Design review of a minibinder against a YqcC-like protein

The target is a YqcC-like domain-containing protein from Gammaproteobacteria, and the sequence used here may be a single domain of it.

Target sequence: MDKYRHSMLLLEMLEAALRNAERWESAPPSNTALASAEPFAVDTLSCSQWLQWIFIPRMTQLIALKQPLPQHFELSPYVEEAMKHDSGVNIILGVTRELDNLFKAQ

Starting design, a 63-residue minibinder: MSKEELIEKAEEILDEIIEKYEKYIEEAKNKGESPKKIRIHKAYLFLLKFQFWSVIFEIKLLQ

Predicted starting complex, target first:
């Protein structure tokens, strides 16, 4: 499976994991929250919101345009710490670990 | 400055920032910071990388 197809599959699985954990929102955060000048948006977005509204859309766009994907990817440490008390964390980590493995080999 | 020159400069700045922060993380490991604290540092590095990659990508889309 080529890297773009594999990445897209994993992003679809990540959305499914977020929906399964009841963390998938139907309405976006405010424009102010999305436009945070902080690289992490940690003061305005939760980890699950960041995944849904920033990460997945950006990665999907990169894949659609056949652009270089990020290398040396360690998304799982962020998810593990930010969602450590979330009952859905293990399902989400299962997917993000696969994403980390995929981009580690680049 | 051309689009290509802007991208090249942005990538150089990103590489320098990543190198400095990776060195900081390695020094934190050597000082015996807990695995939990190291994961937090790596999380911030990832988010920083992703933000800069996003900015570089937006520059590439400029006409």
């Amino acid at each position: 499976m080529d890297k773009y197809r594999h990445s897209m599959l994993l992003l679809e699985m990540l959305e499914a994991a977020l929906r399964n954990a009841e963390r998938w929102e139907s309405a976006p955060p405010s424009n102010t929250a999305l436009a945070s000048a902080e690289p992490f948006a940690v003061d305005t977005l939760s980890c699950s919101q960041w995944l849904q509204w920033i990460f997945i859309p950006r990665m999907t766009q990169l894949i659609a345009l056949k652009q270089p994907l990020p290398q040396h990817f360690e998304l799982s440490p962020y998810v593990e710490e930010a969602m450590k008390h979330d009952s859905g964390v293990n399902i989400i980590l299962g997917v993000t670990r696969e994403l980390d493995n995929l981009f580690k080999a680049q | 400055m051309s689009k290509e020159e802007l991208i090249e400069k942005a990538e150089e700045i990103l590489d320098e920032i990543i190198e400095k922060y990776e060195k900081y993380i390695e020094e934190a490991k050597n000082k015996g910071e807990s695995p939990k604290k190291i994961r937090i540092h790596k999380a911030y590095l990832f988010l920083l990388k992703f933000q800069f990659w996003s900015v570089i990508f937006e520059i590439k889309l400029l006409q």

The site on the target has a hydrophobic middle, formed by the helical residues W50, F55, M59 and L75 and the loop residues P70 and F73. Toward one end lie target R58, Q61, L62 and L65, and toward the other P77, Y78 and the acidic E74, E80 and E81. A target loop running from S36 to F40 borders the site.

The starting binder lays its second helix across this surface, with its F46 and F50 in the middle. Each step makes substitutions in the parent, meaning the best design so far, and is judged against it. All structures and changes in binding described here are computed, and none has been checked by experiment.

Step 1. Relative to the parent, R39E+F46E is predicted to disfavor complex formation. In the parent, binder R39 lies against target P77 and E80, while binder F46 sits among target W50, F55, F73, E74 and L75. The variant cannot be placed reliably on the target, so its contacts are unknown. One new carboxylate would face a largely hydrophobic pocket and the other an acidic patch, and either could account for the loss. The parent stays.

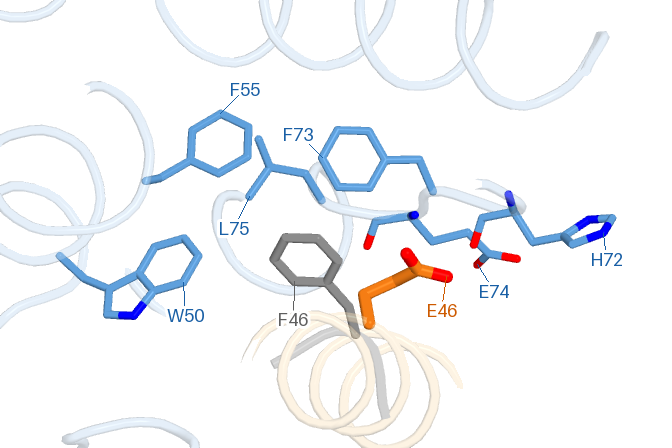
Binder F46E, laid onto the parent's pose near target W50, F55, F73 and L75, with the old side chain in gray, the new one in orange and target residues in blue. These views use one predicted model apiece and draw its polar contacts as dashes; the text follows the consensus of the predictions, so the two can differ.

Step 2. After F50A+F57Q, the binder is expected to bind more loosely. Binder F50 rests on target W50, F55, R58 and M59, and binder F57 covers target R58, Q61, L62, L65 and Q67. No dependable model of the new complex emerges. Alanine presumably leaves the central ring's space empty while glutamine offers less nonpolar surface, though the two costs cannot be separated. Neither substitution is kept.

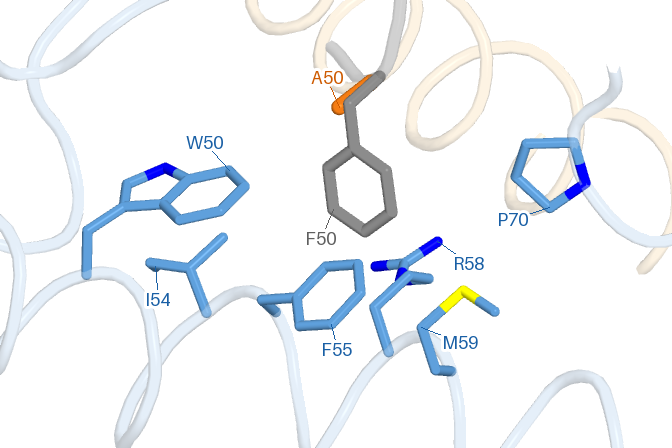
Binder F50A, laid onto the parent's pose, with target W50, I54, F55, R58, M59 and P70.

Step 3. F46Y+K49E appears detrimental to predicted binding. Tyrosine adds a hydroxyl to the binder ring that lies beside target W50, F55 and F73, and glutamate cannot donate the hydrogen bond that binder K49 makes to the backbone of target H72. The variant's placement is uncertain, so a poorly accommodated hydroxyl and a lost bond are both only possible explanations. The pair is dropped.

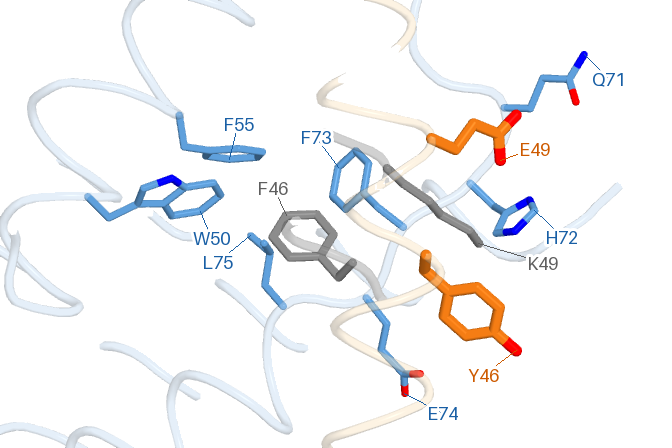
Binder F46Y+K49E with target W50, F55 and the stretch from Q71 to L75.

Step 4. Taken as a pair, F46Y+F57Q is computed to disfavor binding. Both binder phenylalanines become more polar, one in the central pocket and one beside target L62 and L65, and the model settles on no clear binding mode. Each substitution has now appeared in two losing pairs, but neither has been tested alone. The parent is unchanged.

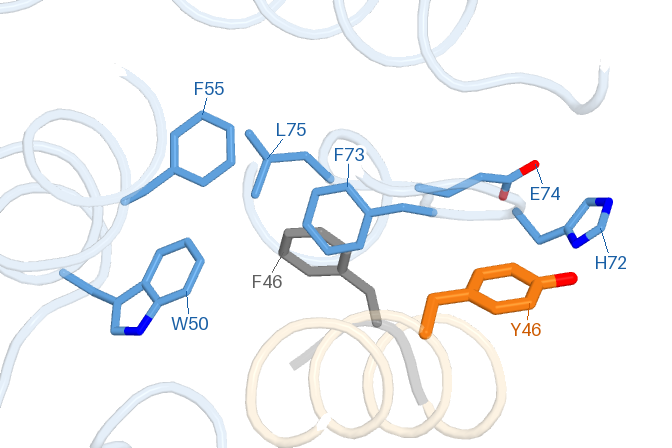
Binder F46Y with target W50, F55, H72, F73, E74 and L75.

Step 5. For F46D+F57V, the predicted binding verdict is unfavorable. Aspartate puts a short, charged side chain where binder F46 meets the target's aromatic residues. Valine keeps binder position 57 hydrophobic but has less reach toward target L62 and L65, and it suits a helix less well. The new contacts cannot be trusted, although burying a charge is a plausible cost. Both substitutions are discarded.

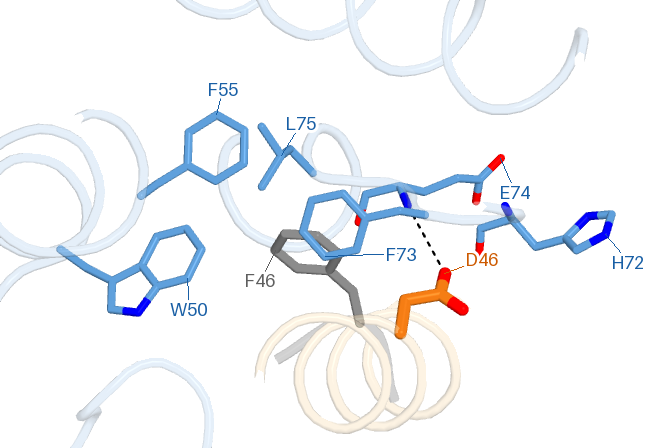
Binder F46D beside target W50, F55 and H72 through L75.

Step 6. In the F50I+F57H variant, the modelled interaction with the target is weakened. Isoleucine is hydrophobic but lacks the flat face that binder F50 presents to target W50 and F55, while histidine puts a smaller, more polar ring near target L62. This hints that shape matters as well as hydrophobicity, but there is no reliable structure to support the idea. The starting design remains the parent.

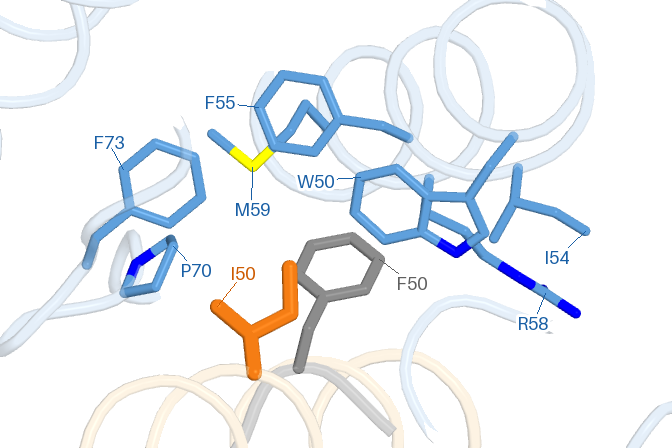
Binder F50I with target W50, I54, F55, R58, M59, P70 and F73.

Step 7. Relative to the parent, L47F+E58D seems to leave predicted complex formation about the same. Binder L47 touches target F40, W50 and Y78, whereas F47 lies along the target loop at E38, P39 and F40. Binder D58 keeps the salt bridge to target R58. Elsewhere, binder Y44 gains target P39, but binder R39 loses target E80, binder F46 loses target W50, and the salt bridge from binder K42 to target E74 opens. Gains and losses may roughly cancel, and the parent stays.

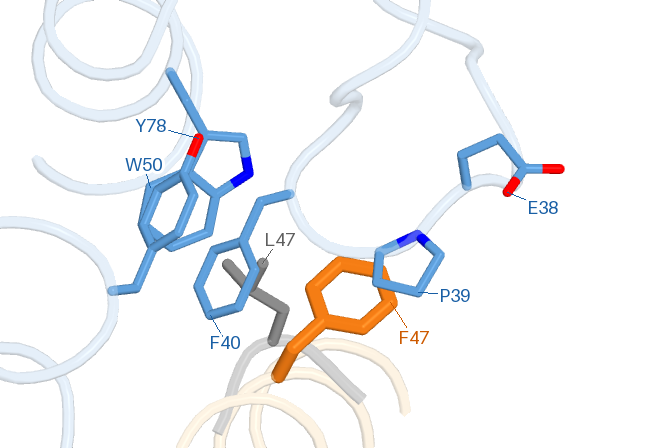
Binder L47F with target E38, P39, F40, W50 and Y78.

Step 8. After K42F+W53F, the binder is predicted to bind more loosely. Binder K42 lies against target P77 and forms a salt bridge with target E74, which phenylalanine cannot do. Binder W53, which rests on target P70, becomes a smaller ring. The variant has no well-defined position on the target, so losing the charge pair is a reasonable but unproven cause. Neither substitution goes forward.

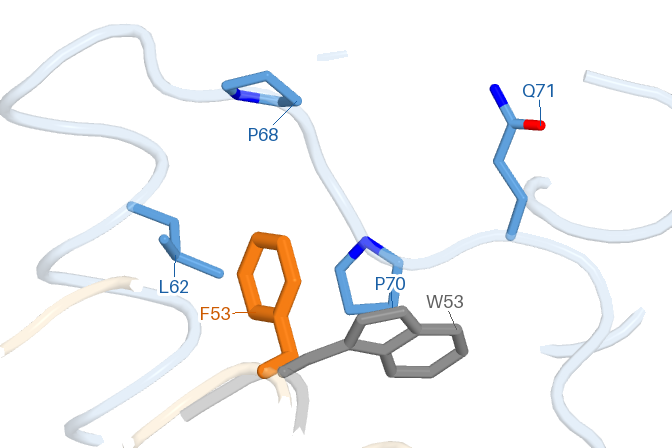
Binder W53F with target L62, P68, P70 and Q71.

Step 9. I17N+F57L appears beneficial to predicted binding. Binder position 17, in the first helix, has no lasting target contact before or after, and L57 retains only target L62 from the broad patch that F57 covers. The binder also shifts on the target. Its R39 leaves target E80 and takes over the salt bridge to target E74 from binder K42, its I40 reaches target P77, and its Y44 reaches target V42. Binder K36 is no longer near the like charge of target K84. The benefit may come from this reseating, which cannot be assigned to either substitution. The variant becomes the parent.

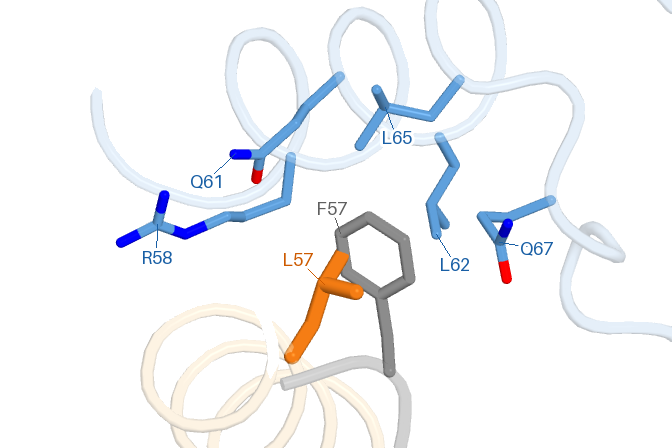
Binder F57L with target R58, Q61, L62, L65 and Q67.

Step 10. Taken together, R39K+F46W+Q51E is computed to disfavor binding strongly. In the parent, binder R39 pairs with target E74, binder F46 fits against target P70, F73 and L75, and binder Q51 touches target A41. The variant yields no credible arrangement. Tryptophan may be too bulky, lysine may not reproduce arginine's pairing geometry, and glutamate brings negative charge toward a loop that carries target E38. Any of these could contribute, and all are dropped.

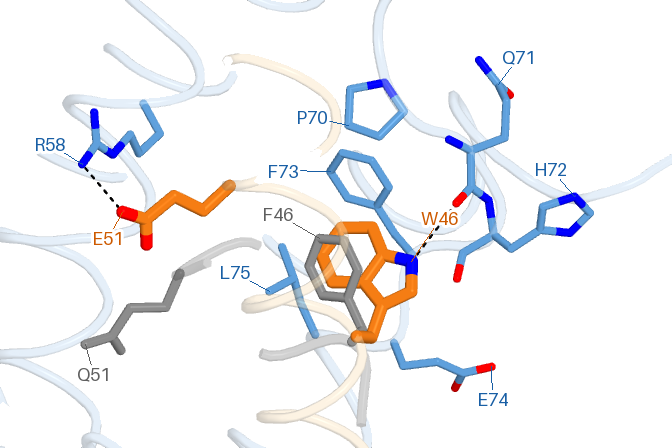
Binder F46W+Q51E with target R58 and P70 through L75.

Step 11. For E12Q+I40L+L47S, the predicted binding verdict is favorable. Binder position 12 makes no stable contact in either form. Binder L40 keeps the contacts of I40 with target P77 and E81 and adds target Y78. Binder S47 gives up leucine's contacts with target V42, W50 and Y78, instead meeting target P39 and F40 and hydrogen bonding to the F40 backbone. Binder A43 moves from target Y78 to F40, binder Y44 gains target P39, and binder L48 loses target F40. A small polar side chain plausibly lets the helix settle against the loop while L40 covers target Y78. All three substitutions are carried forward.

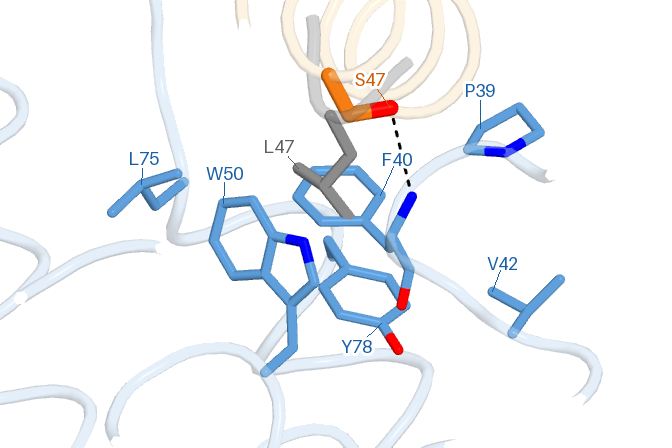
Binder L47S with target P39, F40, V42, W50, L75 and Y78.

Step 12. In the R39M+S47F variant, the modelled interaction is greatly weakened. Methionine cannot keep the salt bridge from binder R39 to target E74, and phenylalanine has no hydroxyl to offer the backbone of target F40. The resulting complex is too uncertain to read. Since binder F47 is tolerated in step 7, bulk alone is an incomplete explanation: the ring may fit the shifted interface poorly, or the lost arginine may dominate. The parent is retained.

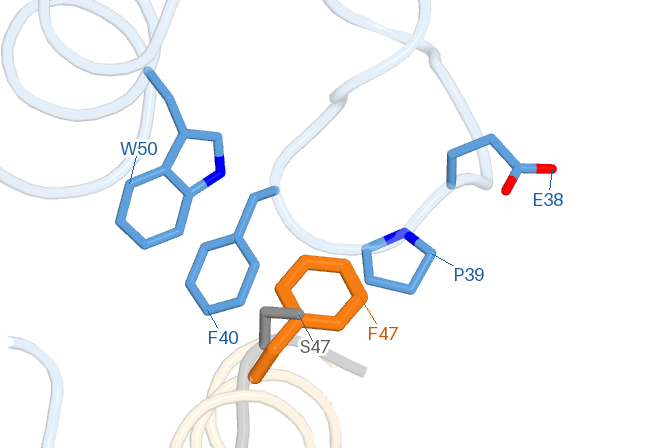
Binder S47F with target E38, P39, F40 and W50.

Step 13. Relative to the parent, Q51R+W53Q is predicted to favor complex formation. Binder Q51 hydrogen bonds to the backbone of target S36. The longer R51 bonds to the backbone at target A35 and S36 and lies along S36 and A37, a natural role for a side chain rich in hydrogen bond donors. Binder W53 only grazes target P70 and Q53 has no persistent contact, so little seems to be sacrificed there. Binder Y44 loses target V42. The added hold on the loop is a likely but not isolated cause, and both substitutions enter the parent.

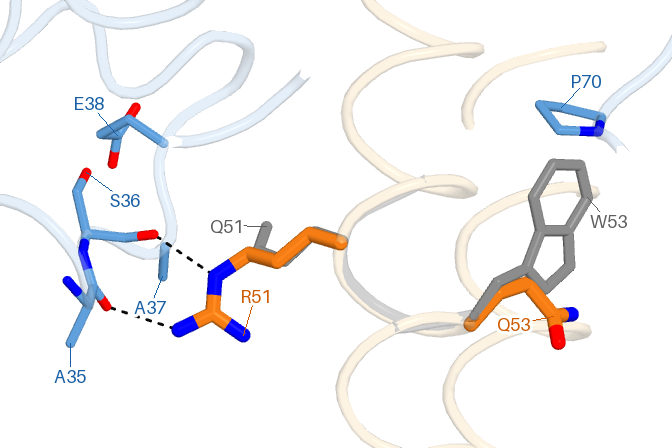
Binder Q51R+W53Q with target A35, S36, A37, E38 and P70.

Step 14. After K37R+S54T, the binder is expected to bind about as before. Neither lysine nor arginine at binder position 37 engages the target consistently. Binder T54 still touches target R58 but lacks the hydrogen bond that S54 makes to it, a loss the extra methyl group may offset. The parent stays.

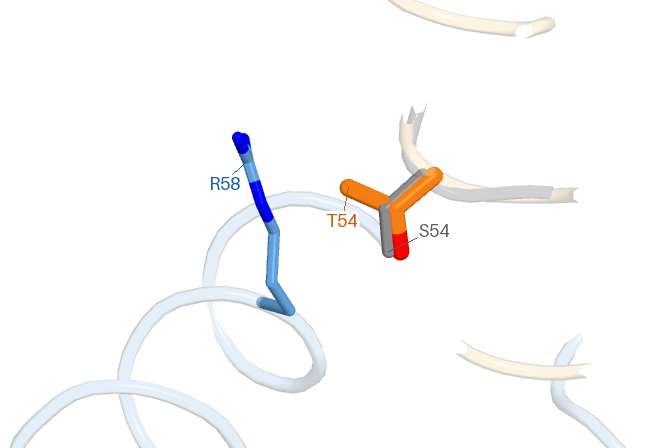
Binder S54T beside target R58.

Step 15. L14H+S54T appears beneficial to predicted binding. Binder position 14 has no regular target contact as either residue, and here T54 keeps both the contact and the hydrogen bond with target R58. The first helix now joins the interface: binder N17 hydrogen bonds to the backbone of target A37, and binder Y21 meets target P39. Binder L48 also reaches target P39, while binder R51 no longer lies against target S36. Because S54T is also in the neutral step 14, the comparison points toward L14H, perhaps through a change in how the binder's helices sit together. Both substitutions are kept.

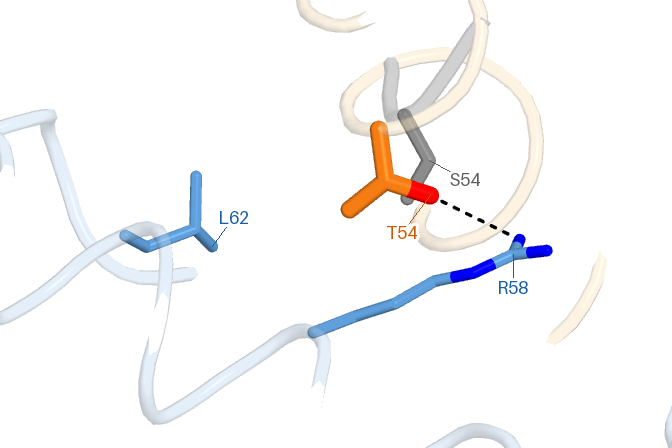
Binder S54T with target R58 and L62.

Step 16. Taken as a pair, E26K+K49E appears binding-neutral in the prediction. Neither binder position holds a steady contact before or after, since K49 in this parent no longer bonds to target H72. The only new contact is between binder T54 and target L62. These charge reversals are probably tolerated because they lie outside the contact surface, and they are not adopted.

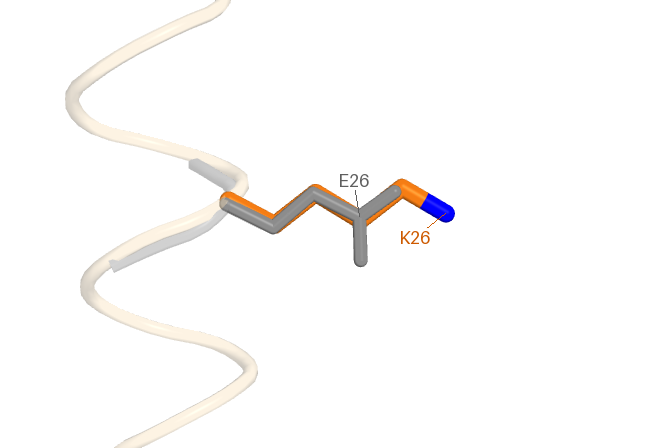
Binder E26K, with no target residue near enough to be drawn.

The best design overall is the one made in step 15, which differs from the start by E12Q+L14H+I17N+I40L+L47S+Q51R+W53Q+S54T+F57L. It is predicted to bind far better than the starting design, and its interface is modelled with confidence.

Final design: MSKEELIEKAEQIHDENIEKYEKYIEEAKNKGESPKKIRLHKAYLFSLKFRFQTVILEIKLLQ

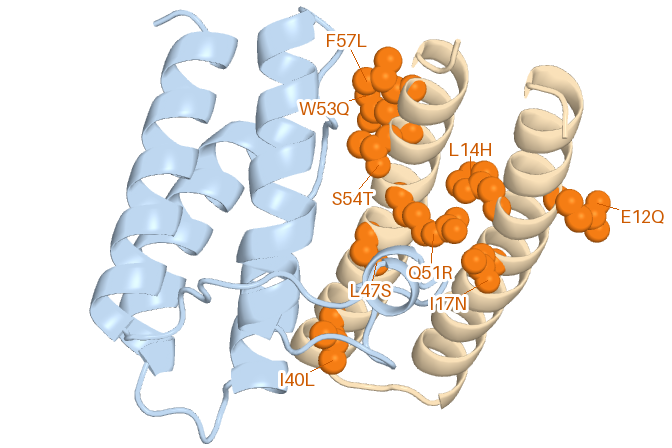
The whole final complex, with the target in pale blue, the binder in pale orange and the side chains that differ from the start as orange spheres.

The predictions favor a binder helix anchored by phenylalanines at positions 46 and 50, the first against target P70, F73 and L75 and the second against target W50, F55, R58, M59 and P70. At the acidic end they favor positive side chains, with binder R39 paired to target E74 and binder K36 to target E80, next to an aliphatic L40 over target P77 and Y78. At the other end, moderate side chains suffice. In the final model, binder T54 hydrogen bonds to target R58, binder Q53 to the backbone of target P68, and binder L57 rests against target Q61 and Q67.

Along the target loop from S36 to F40, the favored designs offer hydrogen bonds to the backbone from binder S47, R51 and N17, and they surround target P39 with binder Y21, Y44 and L48. Binder positions with no direct contact, such as 14, may influence this fit.

The predictions argue against replacing binder F46 with an acidic residue or another aromatic, replacing F50 with an aliphatic one, giving up R39, or putting a large ring at position 47 once serine engages the loop. Each of these cautions rests on substitutions made in combination, so the cost of any single one remains an inference.